Mutations in a helical minibinder against a Schlafen AlbA-2 domain protein

The target is a Schlafen AlbA-2 domain-containing protein from an unclassified Acinetobacter.

Target sequence: MTDYFQNLVLQLLQEPSEQEWLEFKENYHSAEEIGERISALSNGACLCNKRYGYLVFGIKDHDQSIVGTNFDPKKQKAKGNEDLEFWLLARLNPRIDFKIHELDIDGKHLVVFEIPATSGSPVSFLHEAYIRIGSYTKKLKDYPDKAKKIWQSMETDWSAEICPDATLQDLDPIAIATARQLFIPHQYYCAGSGTKEPVNQ

Starting binder sequence: SKNAKIYLKLLFAIFDAIDAKATEEVKKGKDPKKAYKKAEKELKKGFKEIMKAAKKDGDKEAEKDLKKLYKNFLEVLKELEEKNN

The two are predicted to dock like this:
């Protein structure tokens, strides 16, 4: 409901400025900027053990006042007259299931990108991973300790969420089966799945 | 449509494999222009196979989304080539 996202924004406004997992913007500038921010906020949320990062439009950064925006994410086109969401999704790796919400607070239009934290690998935009440092978006490669922490999140993240007492030494058959399902891209190219000889596609 | 998500996931998987291969070739010193032209040809081949399956199912929504995604991936290959020059 609209009250849920209104309360979310009001809670976010009480956070200290310069969070690794949260950014306020007054207005839309470019699709490229959003792609870099999605990478940075997903990576930052992972580092902070947050479930989500947030990019919120319609907020003045310096005083965090609600001013609204005319940004319409459903009508906004990226380069090549492409839908913004599809354009962003094609340029992010790994794929993350971000959501775009629109709401009003006191007659001011806001746009919220709800960005899942990554686990196991940094999210990149066009092969470059980003992170927030202070109020700036920086390249993750310049912060190797942070990059290493994101890579290490795969080793323990499932264990912490599903079974906090479990250790990585206790191999779970369900976890092994799940990892084997991620093998599909190799099997699509390598395994014989056709009707001809056993090695046909 | 039920199968649209499956077809899109297949095209994503094909692109990710092609992208990884081209990235590795450029890291090893291959001319980026040549590496990404080869990637484009491989992407087209994979796209044609997936589109054929979507058309056989009569899934017009999947056909539309696949064409949009394919166009975006062609542009991504061009953008990546430019970043590596």
């Amino acid at each position: 409901m609209t009250d849920y996202f209104q309360n979310l924004v009001l809670q976010l406004l009480q956070e200290p400025s310069e969070q690794e997992w949260l950014e306020f913007k007054e207005n839309y500038h470019s699709a490229e900027e959003i792609g870099e921010r999605i990478s940075a906020l997903s990576n930052g949320a992972c580092l902070c053990n947050k479930r989500y990062g947030y990019l919120v439009f319609g907020i003045k950064d310096h005083d965090q006042s609600i001013v609204g925006t005319n940004f319409d994410p459903k009508k906004q086109k990226a380069k090549g007259n492409e839908d913004l969401e599809f354009w962003l999704l094609a340029r992010l790796n790994p794929r993350i299931d971000f959501k775009i919400h629109e709401l009003d607070i006191d007659g001011k239009h806001l746009v919220v990108f709800e960005i899942p934290a990554t686990s196991g690998s940094p999210v990149s935009f066009l092969h470059e991973a980003y992170i927030r440092i202070g109020s700036y978006t920086k390249k993750l490669k310049d912060y190797p300790d942070k990059a290493k922490k994101i890579w290490q999140s795969m080793e323990t993240d499932w264990s912490a969420e599903i079974c906090p007492d479990a250790t990585l030494q206790d191999l779970d058959p369900i976890a092994i089966a799940t990892a084997r399902q991620l093998f599909i891209p190799h099997q699509y190219y390598c395994a014989g799945s056709g009707t001809k000889e056993p090695v046909n596609q | 449509s039920k199968n649209a998500k499956i077809y899109l996931k297949l095209l994503f998987a094909i692109f990710d494999a092609i992208d990884a291969k081209a990235t590795e070739e450029v890291k090893k010193g291959k001319d980026p222009k040549k590496a990404y032209k080869k990637a484009e040809k491989e992407l087209k081949k994979g796209f044609k196979e997936i589109m054929k399956a979507a058309k056989k199912d009569g899934d017009k929504e999947a056909e539309k989304d696949l064409k949009k995604l394919y166009k975006n991936f062609l542009e991504v290959l061009k953008e990546l080539e430019e970043k590596n020059n």

All structures and effects described here come from computation, not from experiment.

The first candidate changes binder aspartate 19 to glutamine and lysine 83 to tyrosine. Asp19, in helix 1, rests against and hydrogen-bonds to target His127, while Lys83, in helix 3, hydrogen-bonds to the backbone of target Leu126. Predicted affinity is far lower than for the starting design, which remains the baseline. No reliable binding arrangement emerges. Disturbing polar contacts with this target loop may be responsible, but the mutations cannot be judged separately.

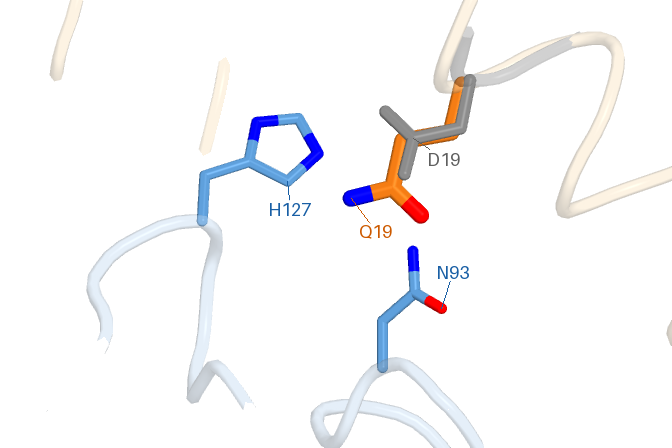
Aspartate 19 to glutamine, with the old side chain in gray, the new one in orange, and target Asn93 and His127 in blue. Throughout, dashed lines are the polar contacts of just the one model drawn; the description keeps to bonds found in a majority of the models.

The next candidate pairs isoleucine 14 to leucine with aspartate 65 to threonine. Binder Ile14, in helix 1, has no persistent target contact, and Asp65, in helix 3, only grazes target Phe86. The pair gives much lower predicted affinity and is dropped. The binder cannot be placed with confidence, a result that such marginal contacts do not explain.

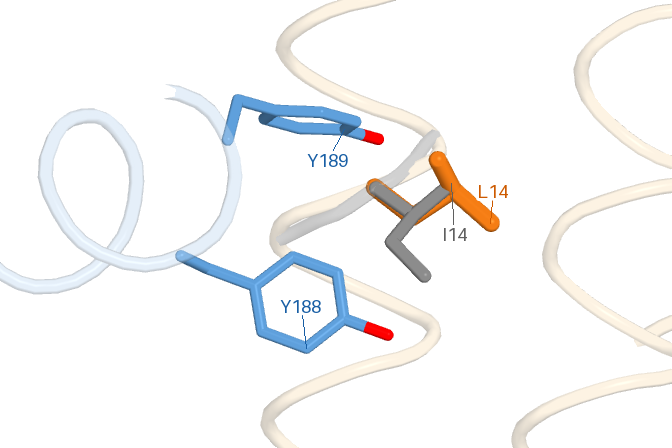
Isoleucine 14 to leucine, shown with target Tyr188 and Tyr189.

Another candidate changes the same binder residue alone, isoleucine 14 to valine. Predicted affinity is essentially unchanged, and the baseline keeps isoleucine. The valine brushes target Leu182 and Phe183. A slightly smaller hydrophobic side chain appears acceptable here without offering an advantage.

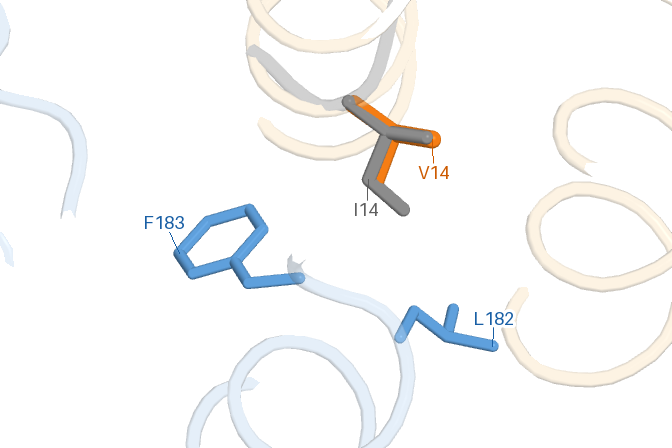
Isoleucine 14 to valine, shown with target Leu182 and Phe183.

In binder helix 2, tyrosine 36 to asparagine replaces a ring that makes only glancing contact with target His127. Predicted affinity is far lower, so tyrosine stays. The model finds no convincing complex. The ring might support the binder's own helical packing, though its target contact alone does not account for the loss.

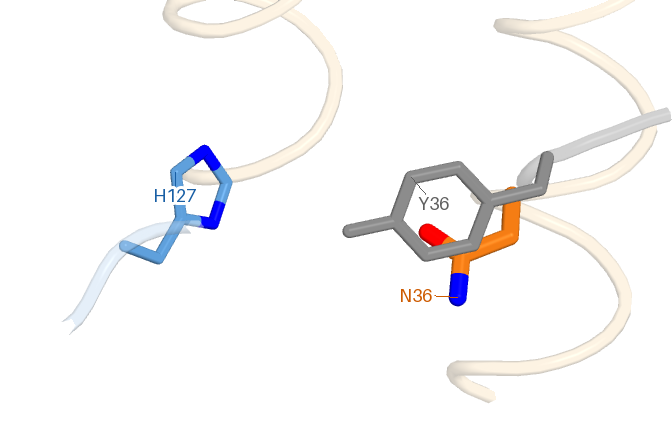
Tyrosine 36 to asparagine, shown with target His127.

Aspartate 65 to glutamine returns to the binder residue at the edge of target Phe86. This candidate has lower predicted affinity and is set aside. Glutamine lies more fully against Phe86, but the binder shifts and its Asn72 loses contact with target Ala90. Both candidates lacking Asp65 fare poorly, which suggests that its charge or shape matters, although only this one isolates the position.

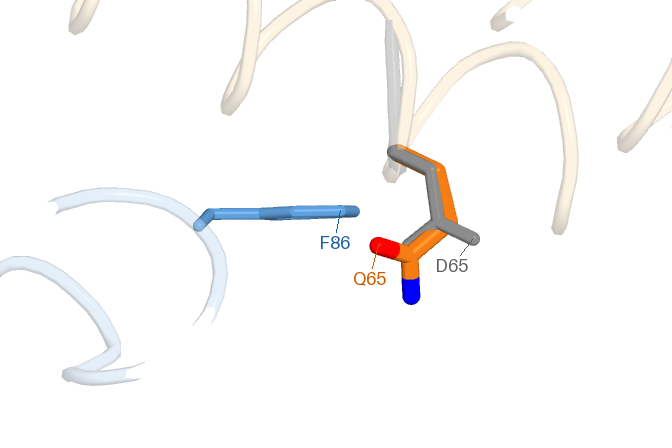
Aspartate 65 to glutamine, shown with target Phe86.

Phenylalanine 12 to glutamine, in binder helix 1, replaces an aromatic ring lying against target Leu89 and Arg95. Predicted affinity holds about level, and the baseline is retained. Glutamine keeps only the Arg95 contact, and binder Asp16 loses its salt bridge to that arginine. In the shifted complex, however, binder Leu8 meets target Phe86 and binder Leu69 meets target Ala90, which may compensate.

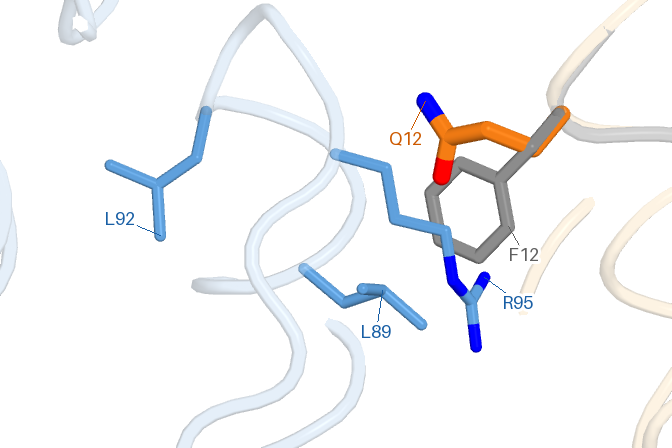
Phenylalanine 12 to glutamine, shown with target Leu89, Leu92 and Arg95.

In binder helix 3, lysine 71 to arginine alters a residue that both leans on target Glu82 and forms a salt bridge with it. Predicted affinity is higher, and this candidate becomes the baseline. Arginine keeps the salt bridge without the close packing, and the binder adjusts its position. Its broad guanidinium group may engage the carboxylate with better geometry than the lysine amine does.

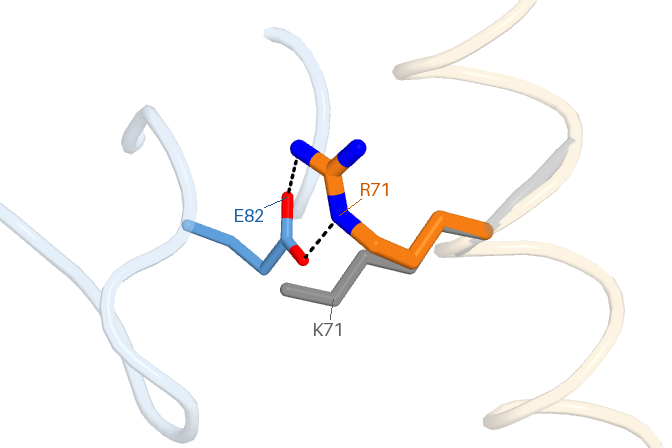
Lysine 71 to arginine, shown with target Glu82.

The following candidate combines leucine 10 to arginine with asparagine 84 to tyrosine. In the baseline, binder Leu10 in helix 1 touches target Ala175, while binder Asn84 in helix 3 has no lasting partner. Together the mutations give higher predicted affinity, and both join Arg71 in the baseline. Arg10 makes no consistent target contact, but Tyr84 hydrogen-bonds to target His127. As the binder resettles, its Leu8, Glu79 and Lys83 come against target Phe86, Leu126 and His127, respectively, and Lys83 gives up its backbone hydrogen bond to Leu126. The longer reach of tyrosine is a plausible contributor, although neither mutation is tested alone.

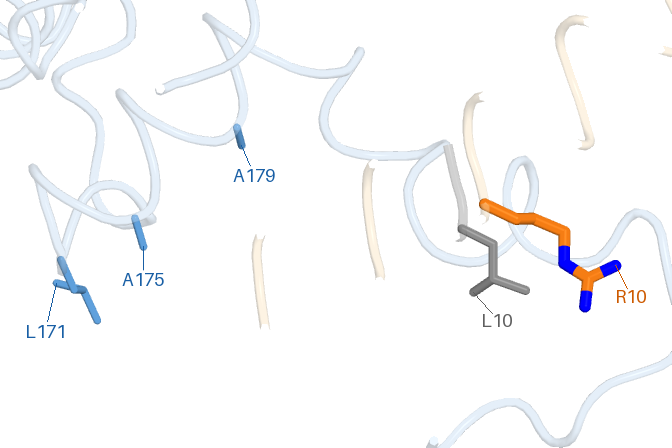
Leucine 10 to arginine, shown with target Leu171, Ala175 and Ala179.

Leucine 80 to methionine changes a side chain of binder helix 3 that sits against target Leu126 and His127. There is no appreciable change in predicted affinity, so leucine is kept. Methionine touches the same residues, while a shift separates binder Leu8 from target Phe86. This patch seems to accept either nonpolar side chain, branched or linear.

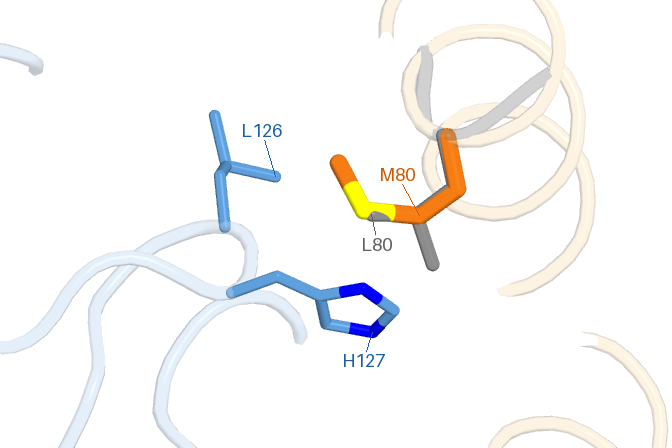
Leucine 80 to methionine, shown with target Leu126 and His127.

One helical turn away, valine 76 to threonine modifies a binder residue nestled against target Ala90 and Arg91. Predicted affinity comes out higher, and Thr76 is carried into the baseline. Threonine stays against Arg91 and hydrogen-bonds to the backbone of Ala90, although binder Thr23 loses contact with target His127. Because threonine resembles valine in shape, it probably preserves the fit while offering a hydroxyl to an accessible backbone group in the target helix.

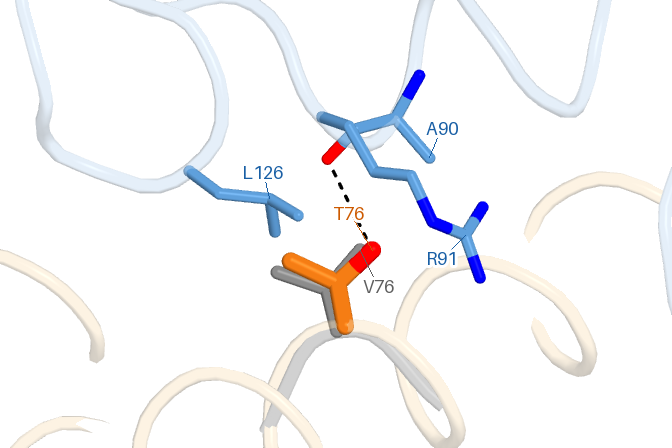
Valine 76 to threonine, shown with target Ala90, Arg91 and Leu126.

Phenylalanine 15 to lysine, in binder helix 1, replaces a ring that only just reaches target Ala90. The result is much lower predicted affinity, and the mutation is discarded. No dependable complex is modelled. The faint target contact offers little explanation, but the ring may pack within the binder, where a charged side chain would be costly to bury.

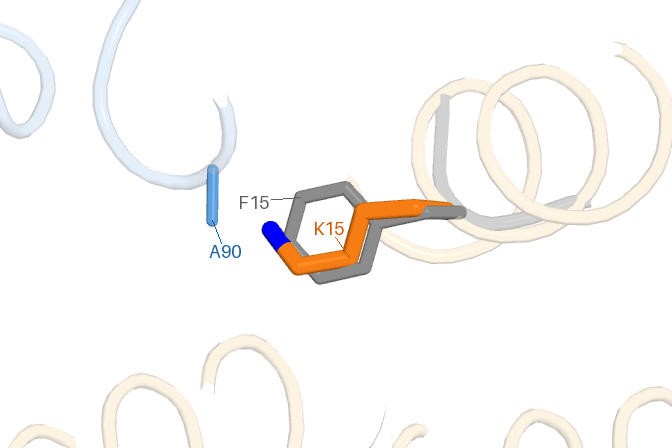
Phenylalanine 15 to lysine, shown with target Ala90.

The next mutation is asparagine 72 to tryptophan, in binder helix 3. Asn72 lies against target Glu82 and hydrogen-bonds to both Glu82 and Arg91. Predicted affinity falls far below that of the baseline, which stands. The candidate has no well-defined position on the target. A small amide can donate a hydrogen bond to glutamate while accepting one from arginine, whereas the bulky indole lacks that acceptor and probably crowds the site.

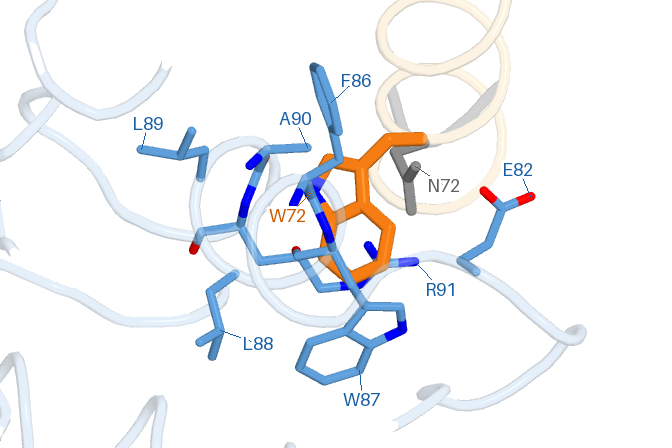
Asparagine 72 to tryptophan, shown with target residues including Glu82, Phe86, Ala90 and Arg91.

Another candidate joins lysine 21 to glutamate with arginine 71 to lysine. Binder Lys21, in helix 1, has no regular target contact, and Arg71 forms the salt bridge to target Glu82. Predicted affinity is lower, and neither mutation is adopted. Glu21 likewise finds no steady partner, while Lys71 keeps the bridge and packs against Glu82. Binder Glu75 gains a salt bridge to target Arg91 but also approaches the like charge of Glu82. The outcome agrees with the earlier preference for arginine, though Glu21 may contribute.

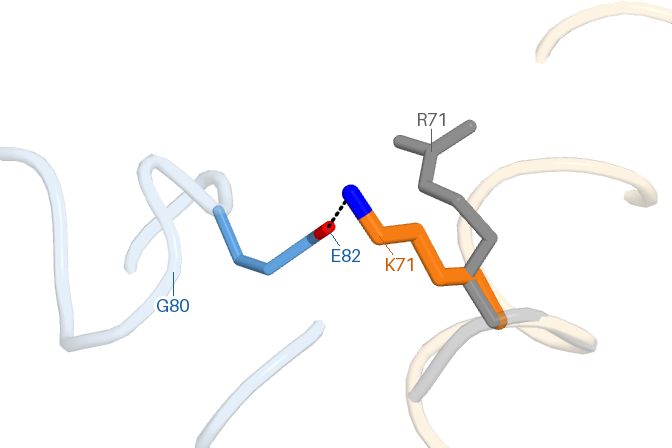
Arginine 71 to lysine, shown with target Gly80 and Glu82.

Lysine 5 to glutamate reverses a charge early in binder helix 1, at a residue with no sustained target contact. Predicted affinity stays about the same, as the baseline keeps its lysine. The binder shifts, but glutamate does not engage the target either, so the charge here seems to matter little.

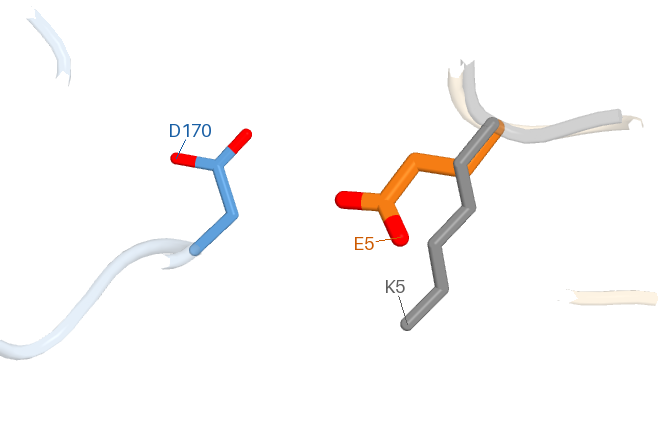
Lysine 5 to glutamate, shown with target Asp170.

A further candidate combines alanine 20 to aspartate with leucine 69 to phenylalanine. Binder Ala20, in helix 1, has no stable target contact, while Leu69, in helix 3, rests on target Phe86. Much lower predicted affinity follows, and both mutations are dropped. Asp20 skims target Asn93, and Phe69 touches target Phe86 and Leu89. In the shifted complex, binder Asp16 forms a salt bridge to target Arg95, binder Phe73 meets the same arginine, and binder Thr23 regains target His127, but binder Phe12 loses Leu89. Added contacts thus need not mean a better fit. The larger ring may displace Phe12, or the new carboxylate may be poorly accommodated, and the pairing leaves the cause open.

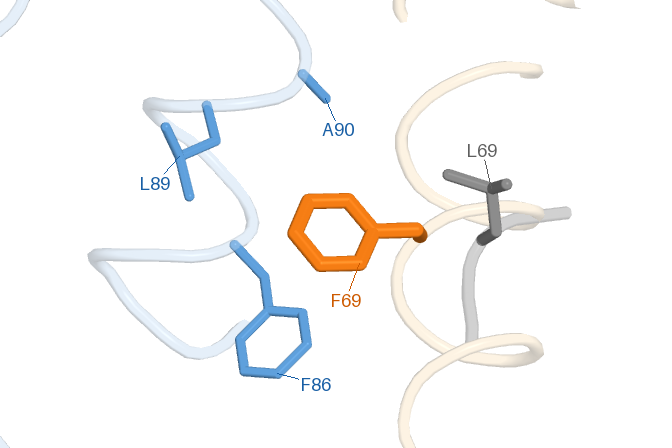
Leucine 69 to phenylalanine, shown with target Phe86, Leu89 and Ala90.

The best design overall carries leucine 10 to arginine, lysine 71 to arginine, valine 76 to threonine and asparagine 84 to tyrosine. Its predicted affinity is far higher than that of the starting binder, and its interface is modelled with confidence.

Final binder sequence: SKNAKIYLKRLFAIFDAIDAKATEEVKKGKDPKKAYKKAEKELKKGFKEIMKAAKKDGDKEAEKDLKKLYRNFLETLKELEEKYN

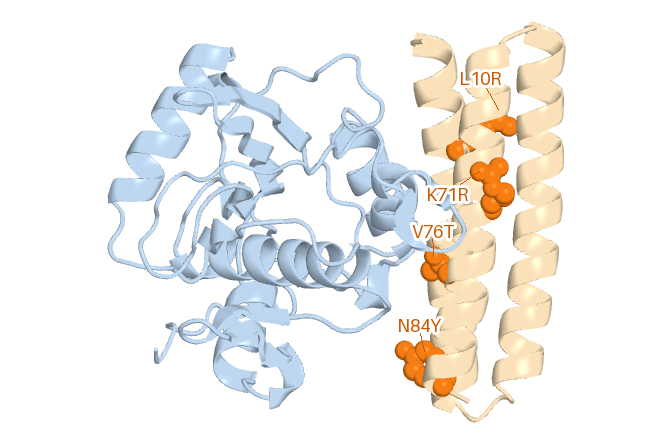
The whole final complex, with the target in pale blue, the binder in pale orange and the side chains that differ from the start as orange spheres.

The predictions favor a binder whose helix 3 matches the polar groups of the target from Glu82 to Arg91. On the binder, this means arginine at 71 for target Glu82, a compact amide at 72 linking Glu82 and Arg91, and threonine at 76 for the Ala90 backbone. Salt bridges from binder Lys68 to target Asp83 and from binder Glu79 to target Arg91 flank this group. Alongside it, binder Asp65, Lys68 and Leu69 cover target Phe86, and binder Phe73 covers target Ala90.

At the target loop from Leu126 to Glu128, the favored design combines a nonpolar side chain at binder position 80, where leucine and methionine perform similarly, with polar partners. Binder Asp19 hydrogen-bonds to target Asn93 and His127, binder Tyr84 also bonds to His127, and binder Lys83 pairs with target Glu128. Binder positions 5, 12 and 14 tolerate glutamate, glutamine and valine, respectively. The predictions argue against tryptophan at binder position 72, glutamine at 65, and exchanging the aromatic rings at 15 and 36 for lysine and asparagine, however peripheral those rings look. They also disfavor the paired mutations tried at 19 and 83, at 14 and 65, and at 20 and 69, without showing which member of each pair is responsible.